Side-chain replacements in a minibinder against a Bacillota acyltransferase

The surface that the binder covered on its target, an acyltransferase from Bacillota, had two parts. A helical stretch near the amino terminus displayed methionine, isoleucine and phenylalanine side chains, and the loops beside it presented arginine, lysine and glutamine. The binder was a 64-residue miniprotein with three helices.

Target sequence: MIMIDKINFFFSRNGFTRGKILKKKKYLKFCGDNVFFQPRKIPSDAKLVSLGNNVVIASQVVFINHDVMHHVFNNIEKHSTSYHMGKIEIGDNVFIGANTILFPNIKISDNVIIAAGSHVYKDINQSGVYAGIPLKKIKEFEKVFEVRKKEHSMNKDLSREEIIKQIWKS

Starting binder sequence: HHLDLTPEEQAVALAKVRAYARRYPDDDEPDVVEMKRILRRYEANKSADGLRRFLREMAELITN

This is the structural model for those sequences.
């Protein structure tokens, strides 16, 4: 990947433009349609990352695909361990909240919402909303979807100022 | 490594940074704020050494 490509990615207008670039240029193992990729930097191990369709990666999400722990272990027992790399696979209809760290060797199923600031070091094999320390399912995916549809219906004819006022009444 | 750009690539990089800063003066995202700071430093001293520093700092920002 050349420097001009990194500059173009960094200065692209928004996350949807970056999602289209990731798909078109094939920087990832796989990139589906309707990806919103807010980070301005292509993951360093991009070929170990797979994104399905309709995925939102929020700001400052970190993809960790490798480590250098072998430098530690090989000083304890020489020639005992090797460089580690692992893939990160994300299904369809997934939201990864801002400042989440994704660890190597994980798979996130379809219809998953990960709260901001999460550390994902295990597979998420069931749809739902995940938050907390340790990370746990706290709601059904469909429950958040229903709530947000109701909010839209209530707010669609309101100005931003009116919406802010309604928020502070609750 | 960031110093391996051809003169043409260097000019394109600088032009893109300048164009972004002109087009989105109110963008205050942290990485953009840092980009604007790097650009202002170069615009204040447009020497050959200034350009090399600009390119190095931009490369570091973009690749981290």
């Amino acid at each position: 990947m050349i420097m001009i490509d990194k500059i173009n990615f960094f200065f692209s207008r928004n996350g949807f433009t970056r999602g289209k670039i990731l798909k078109k240029k094939k920087y990832l193992k796989f990139c589906g349609d309707n990806v919103f990729f807010q980070p301005r930097k292509i993951p360093s191990d991009a070929k170990l990352v797979s994104l399905g369709n309709n995925v939102v990666i929020a700001s400052q999400v970190v993809f960790i695909n490798h480590d250098v722990m072998h430098h530690v272990f090989n000083n304890i027992e020489k020639h005992s361990t090797s460089y580690h790399m692992g893939k990160i696979e994300i299904g369809d209809n997934v939201f990864i909240g801002a400042n989440t760290i994704l660890f190597p060797n994980i798979k996130i199923s379809d219809n998953v919402i990960i709260a901001a600031g999460s550390h994902v070091y295990k597979d998420i094999n069931q749809s739902g909303v995940y938050a907390g320390i340790p990370l746990k399912k706290i709601k059904e995916f469909e429950k958040v979807f229903e709530v947000r549809k109701k909010e839209h219906s209530m707010n669609k004819d309101l100005s931003r100022e009116e919406i802010i006022k309604q928020i502070w009444k609750s | 490594h960031h110093l391996d750009l051809t003169p043409e690539e260097q000019a394109v990089a600088l032009a893109k940074v300048r164009a972004y800063a002109r087009r989105y003066p109110d963008d205050d995202e942290p990485d953009v704020v840092e980009m604007k700071r790097i650009l202002r430093r170069y615009e204040a001293n447009k020497s050959a050494d200034g350009l090399r520093r600009f390119l190095r700092e931009m490369a570091e920002l973009i690749t981290n």

All structures and outcomes described here were computed, so each verdict reflects a predicted interface and not a laboratory measurement.

In the starting model, binder residues Val17, Tyr20 and Met35 gathered around target Phe11, while Asp31, Leu61 and Ile62 lay against target Phe10. Binder Tyr20, Asp27, Glu29 and Val32 all met target Arg40. Each step made one replacement in the best design so far.

The first step, T63N, made the predicted interaction neither stronger nor weaker than that of the starting design. Binder Thr63, at the end of helix 3, had rested against target Lys6. Asparagine kept that contact and added a hydrogen bond to the lysine, but such a bond may gain little where water can serve equally well as a partner. Threonine was retained.

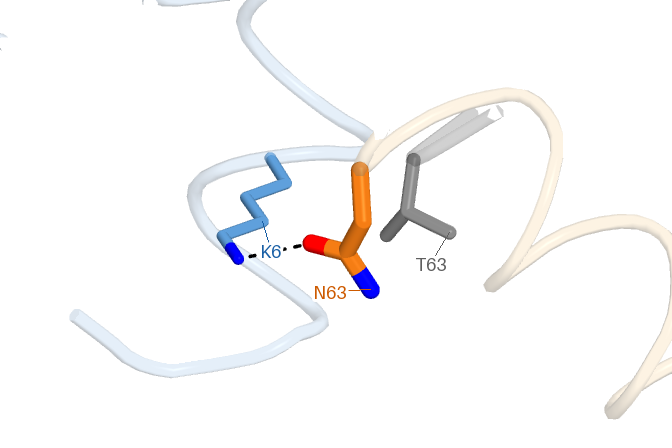
T63N beside target Lys6, with the old side chain in gray, the new one in orange and the target in blue. Throughout, dashed lines are the polar contacts of just the one model drawn; some don't hold up in repeat predictions, and the text doesn't count them.

The replacement I62M appeared neutral for predicted binding. Binder Ile62, in helix 3, had touched target Lys6, Ile7 and Phe10. The longer, more flexible methionine reached Ile7, Phe10 and Phe11, while binder Thr63 lost its contact with Lys6. One set of nonpolar contacts seemed to have been traded for another of similar value, and isoleucine stayed.

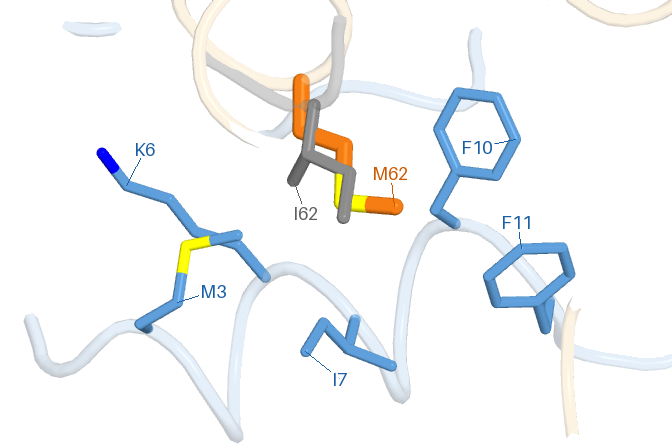
I62M with target Met3, Lys6, Ile7, Phe10 and Phe11.

The next replacement was T63D, and the computed outcome was essentially no change. Aspartate lay against target Lys6, as threonine had, and also formed a salt bridge with it. The cost of drawing two charges away from water may have offset their attraction. The starting design remained the best so far.

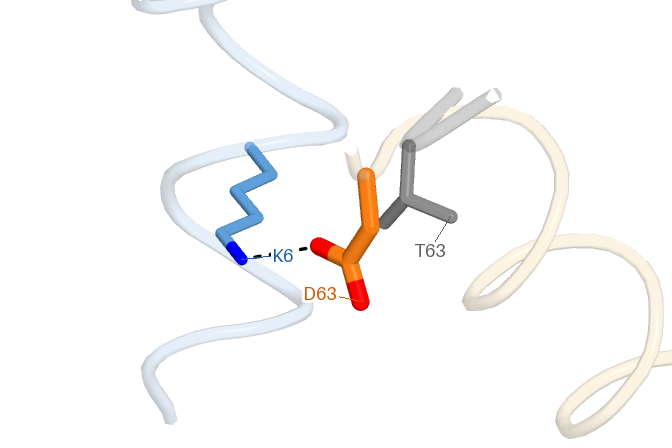
T63D beside target Lys6.

Carrying A59V, the modelled complex appeared more stable than the starting one. Binder Ala59, in helix 3, had only grazed target Met3, whereas valine, with two more carbons, settled against it. Binder Thr63 also gained a contact with Met3, and binder Tyr24 a hydrogen bond to target Arg13. Better burial of the methionine was a plausible cause, although these indirect changes may have contributed. Val59 was carried forward.

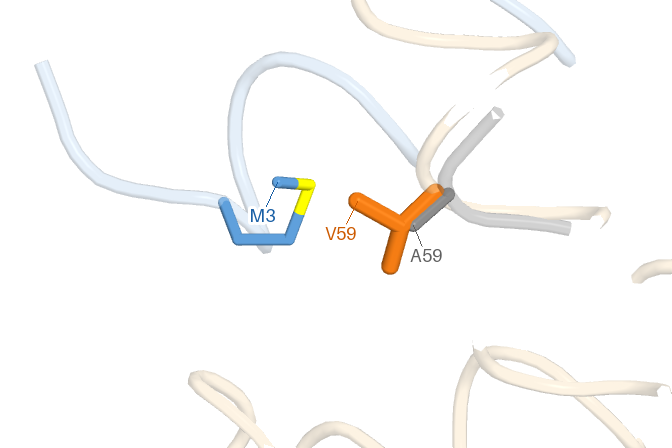
A59V beside target Met3.

Relative to this new best design, Y24R weakened the predicted interaction. Binder Tyr24, in the loop after helix 1, had leaned on target Arg13 and formed a hydrogen bond with it. The arginine variant could not be placed reliably on the target, so its contacts were unknown. Repulsion between two positive side chains was only a possibility. The replacement was dropped.

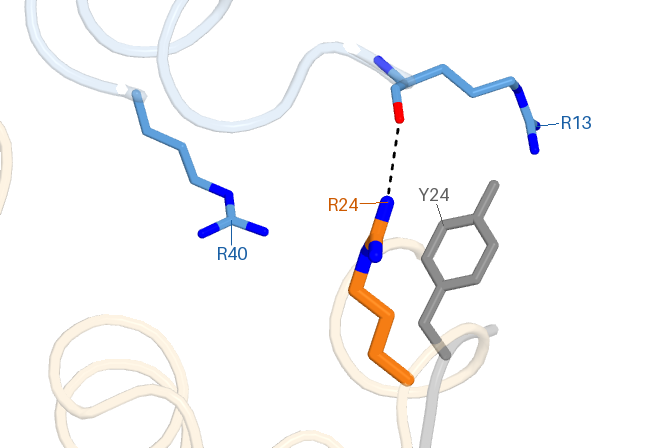
Y24R with target Arg13 and Arg40.

Y24D, which put the opposite charge at the same position, appeared to compromise binding in the prediction. Again the model gave no trustworthy arrangement of the complex. Aspartate could in principle have paired with target Arg13, so repulsion from that residue could not account for both results. Loss of the tyrosine's ring and hydroxyl was the simpler inference, and Tyr24 was kept.

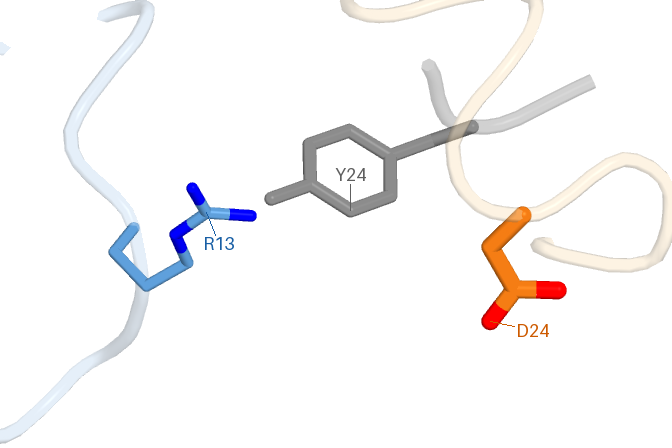
Y24D beside target Arg13.

The following step introduced K16S into helix 1, with no appreciable change in predicted binding. Binder Lys16 touched target Phe11 in the best design so far, and serine did so too. Elsewhere, binder Glu29 ceased to pack against target Arg40. The length and charge of the lysine seemed dispensable, but serine offered no advantage and was not adopted.

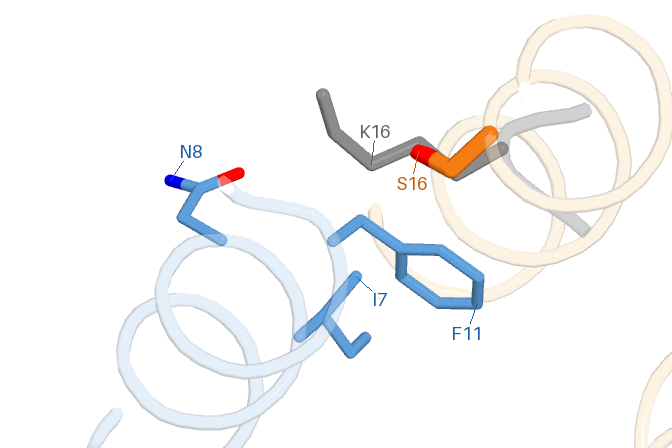
K16S with target Ile7, Asn8 and Phe11.

With V17S, the computed complex appeared far more stable than the best design so far. Binder residue 17, in helix 1, lay against target Phe11 both before and after, so the contacts did not explain the large gain. Serine is smaller and more polar than the branched valine, and it may have let the helix sit more comfortably against the aromatic ring. Ser17 was carried forward together with Val59.

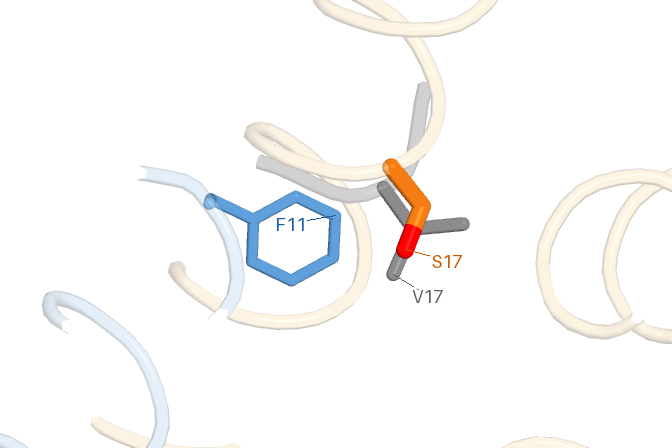
V17S beside target Phe11.

Compared with that design, E29D left the predicted interaction about as strong as before. Binder Glu29, in the loop before helix 2, had lain along target Arg40, formed a salt bridge with it and made a hydrogen bond to target Gln38. The shorter aspartate kept only the salt bridge, but binder Asp27 gained one to the same arginine, which may have compensated. Glutamate stayed.

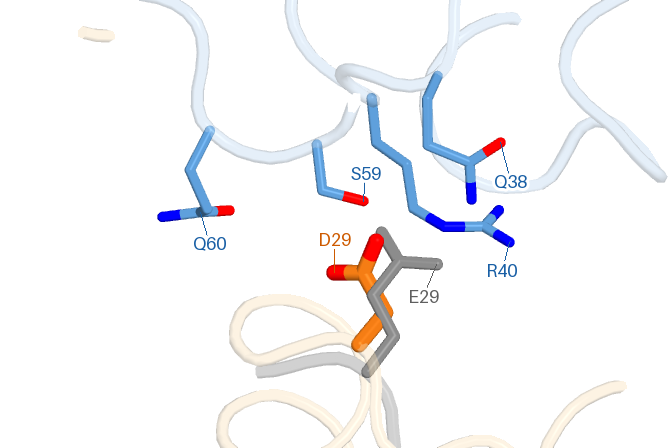
E29D with target Gln38, Arg40, Ser59 and Gln60.

D31G was predicted to impair binding. In the best design so far, binder Asp31 in helix 2 rested against target Phe10 and formed a salt bridge with target Lys41. Glycine, lacking a side chain, lost the charge pair and scarcely reached the ring. Its flexibility also tends to destabilize helices, so the decline may have had more than one source. Asp31 was retained.

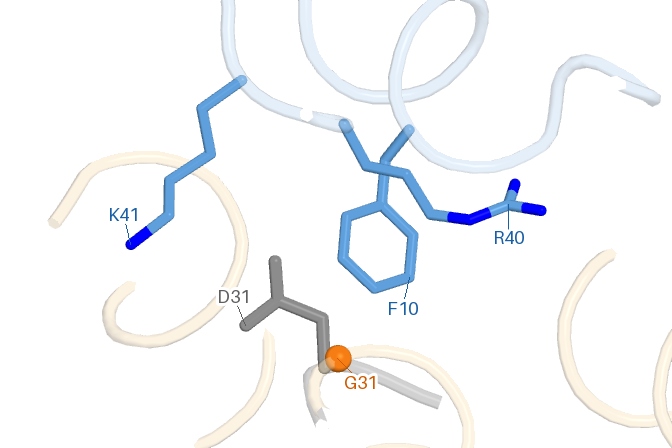
D31G with target Phe10, Arg40 and Lys41.

The binder next received E29W, and the outcome was a steep decline in predicted binding. Tryptophan lay against target Ser59, giving up all of the glutamate's contacts with target Gln38 and Arg40. Since aspartate had been tolerated here, the position seemed to need a negative charge facing the arginine, though the bulk of the indole ring may also have hurt. The variant was set aside.

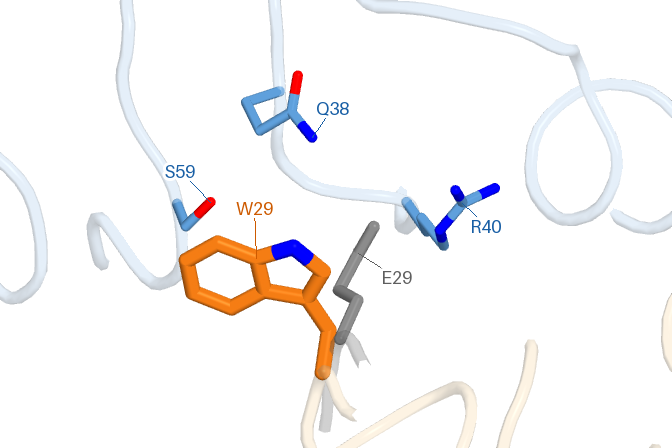
E29W with target Gln38, Arg40 and Ser59.

Carrying V32Y, the modelled complex appeared much less stable than the best design so far. Binder Val32, in helix 2, had packed against target Arg40. Tyrosine found no lasting contact with the target, and binder Glu29 lost its own packing against that arginine. The large ring probably could not fit where valine had, and so disturbed its neighbors. Valine was kept.

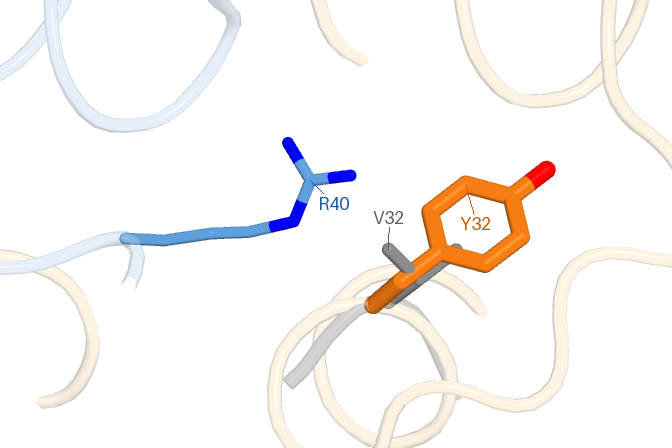
V32Y beside target Arg40.

V33R, one residue further along helix 2, made the predicted interaction neither stronger nor weaker. Neither valine nor arginine engaged the target consistently. Successive side chains in a helix point about 100 degrees apart, which may explain why a large residue was tolerated here but not at binder position 32. The replacement was not carried forward.

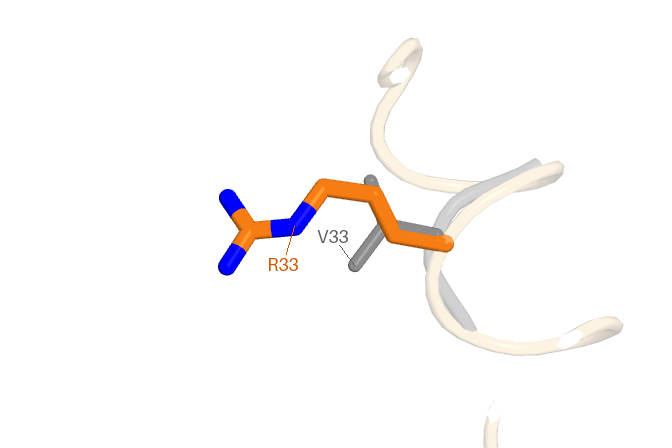
V33R in the binder, with no target residue near enough to be drawn.

A48S appeared neutral in the calculation. This position in binder helix 3 had no persistent contact with the target as either alanine or serine, so the added hydroxyl presumably had no partner across the interface. Alanine remained.

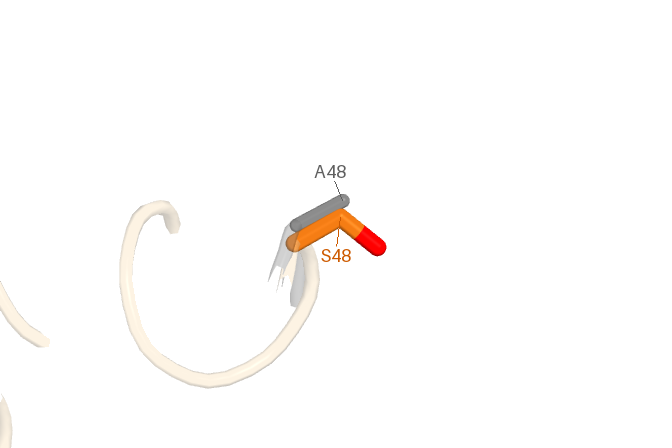
A48S in the binder, with no target residue close enough to show.

The next step made the replacement Y20G, and predicted binding fell sharply. Binder Tyr20, in helix 1, had joined the two parts of the site by lying against target Phe11 and forming a hydrogen bond with target Arg40. Glycine did neither. Packing was also lost between binder Glu29 and Arg40 and between binder Met58 and Phe11, which suggested that the tyrosine helped to organize the surrounding interface. It was retained.

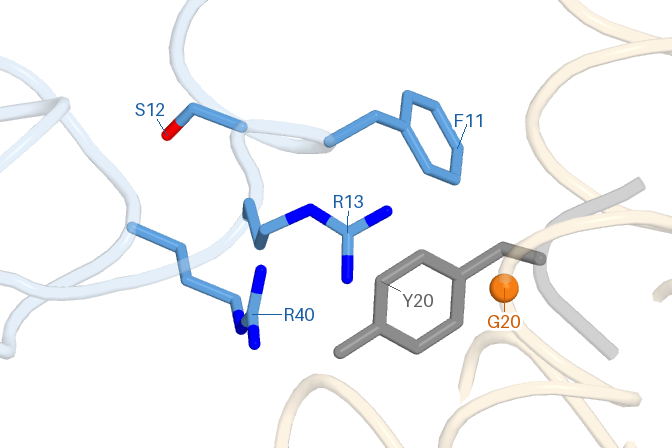
Y20G with target Phe11, Ser12, Arg13 and Arg40.

With L55S, the predicted complex appeared about as stable as the best design so far. Binder residue 55, in helix 3, made no steady contact with the target in either form. Binder Glu9 did lose its packing against target Ile4 and its hydrogen bond to that residue's backbone, apparently at little cost. Leucine stayed.

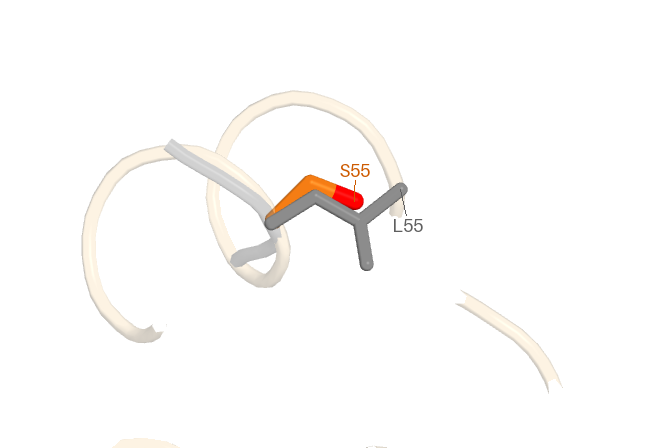
L55S in the binder, with no target residue within drawing range.

Relative to the best design so far, I62E made the predicted interaction far weaker. Glutamate still touched target Ile7 and Phe10 but, despite its opposite charge, no longer met target Lys6. Binder Ser17 lost contact with target Phe11, and binder Glu9 lost its hydrogen bond to target Ile4. A new backbone hydrogen bond between binder Leu61 and target Lys41 did not make up the difference. Because methionine had been tolerated here earlier, the likely fault was a charge placed against a nonpolar surface. Isoleucine was kept.

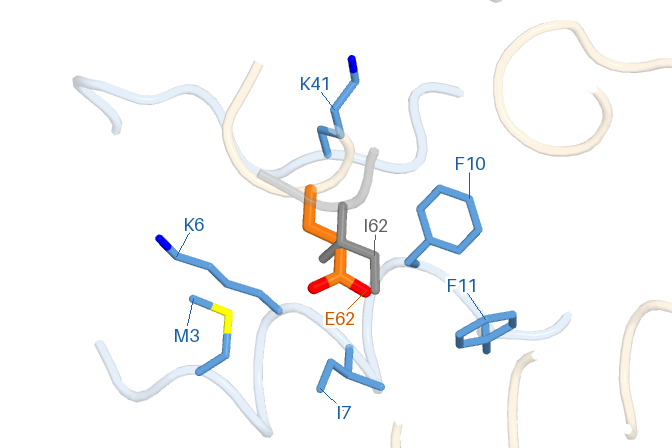
I62E with target Met3, Lys6, Ile7, Phe10, Phe11 and Lys41.

The best design of the series carried A59V and V17S. It ranked far above the starting design in predicted binding, and its interface was modelled with confidence.

Final binder sequence: HHLDLTPEEQAVALAKSRAYARRYPDDDEPDVVEMKRILRRYEANKSADGLRRFLREMVELITN

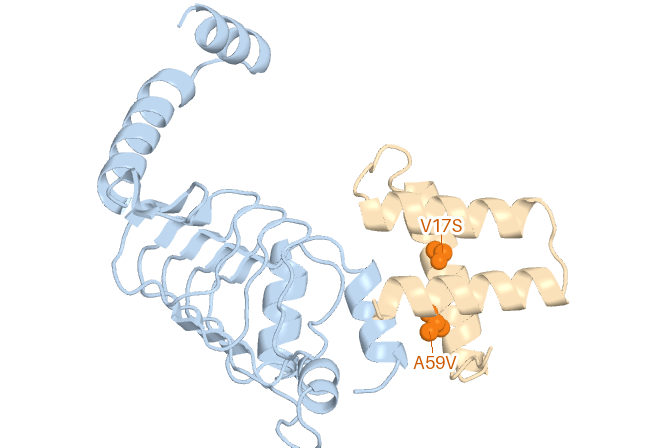
The final complex, with the target in pale blue, the binder in pale orange and the side chains from V17S and A59V as orange spheres.

Against the target's helical patch, the predictions favored nonpolar side chains from binder helix 3: valine over alanine at position 59 to cover target Met3, and isoleucine or methionine at 62 to cover target Ile7 and Phe10. Beside target Phe11, however, they strongly preferred the small, polar serine to valine at binder position 17. Toward the target's basic loops, they favored a binder with tyrosine at 20 to span Phe11 and Arg40, an acidic residue at 29 and a compact valine at 32 to meet Arg40, and aspartate at 31 to pair with Lys41. Tyrosine was also preferred to either charge at binder position 24, although its contact with target Arg13 was not among those of the final model.

The changes to avoid, by the same predictions, were glycine at binder position 20 or 31, a bulky aromatic ring at 29 or 32, and a negative charge at 62. Extra polar bonds from position 63 to target Lys6 brought no computed benefit, and neither did the replacements tried at 16, 33, 48 and 55.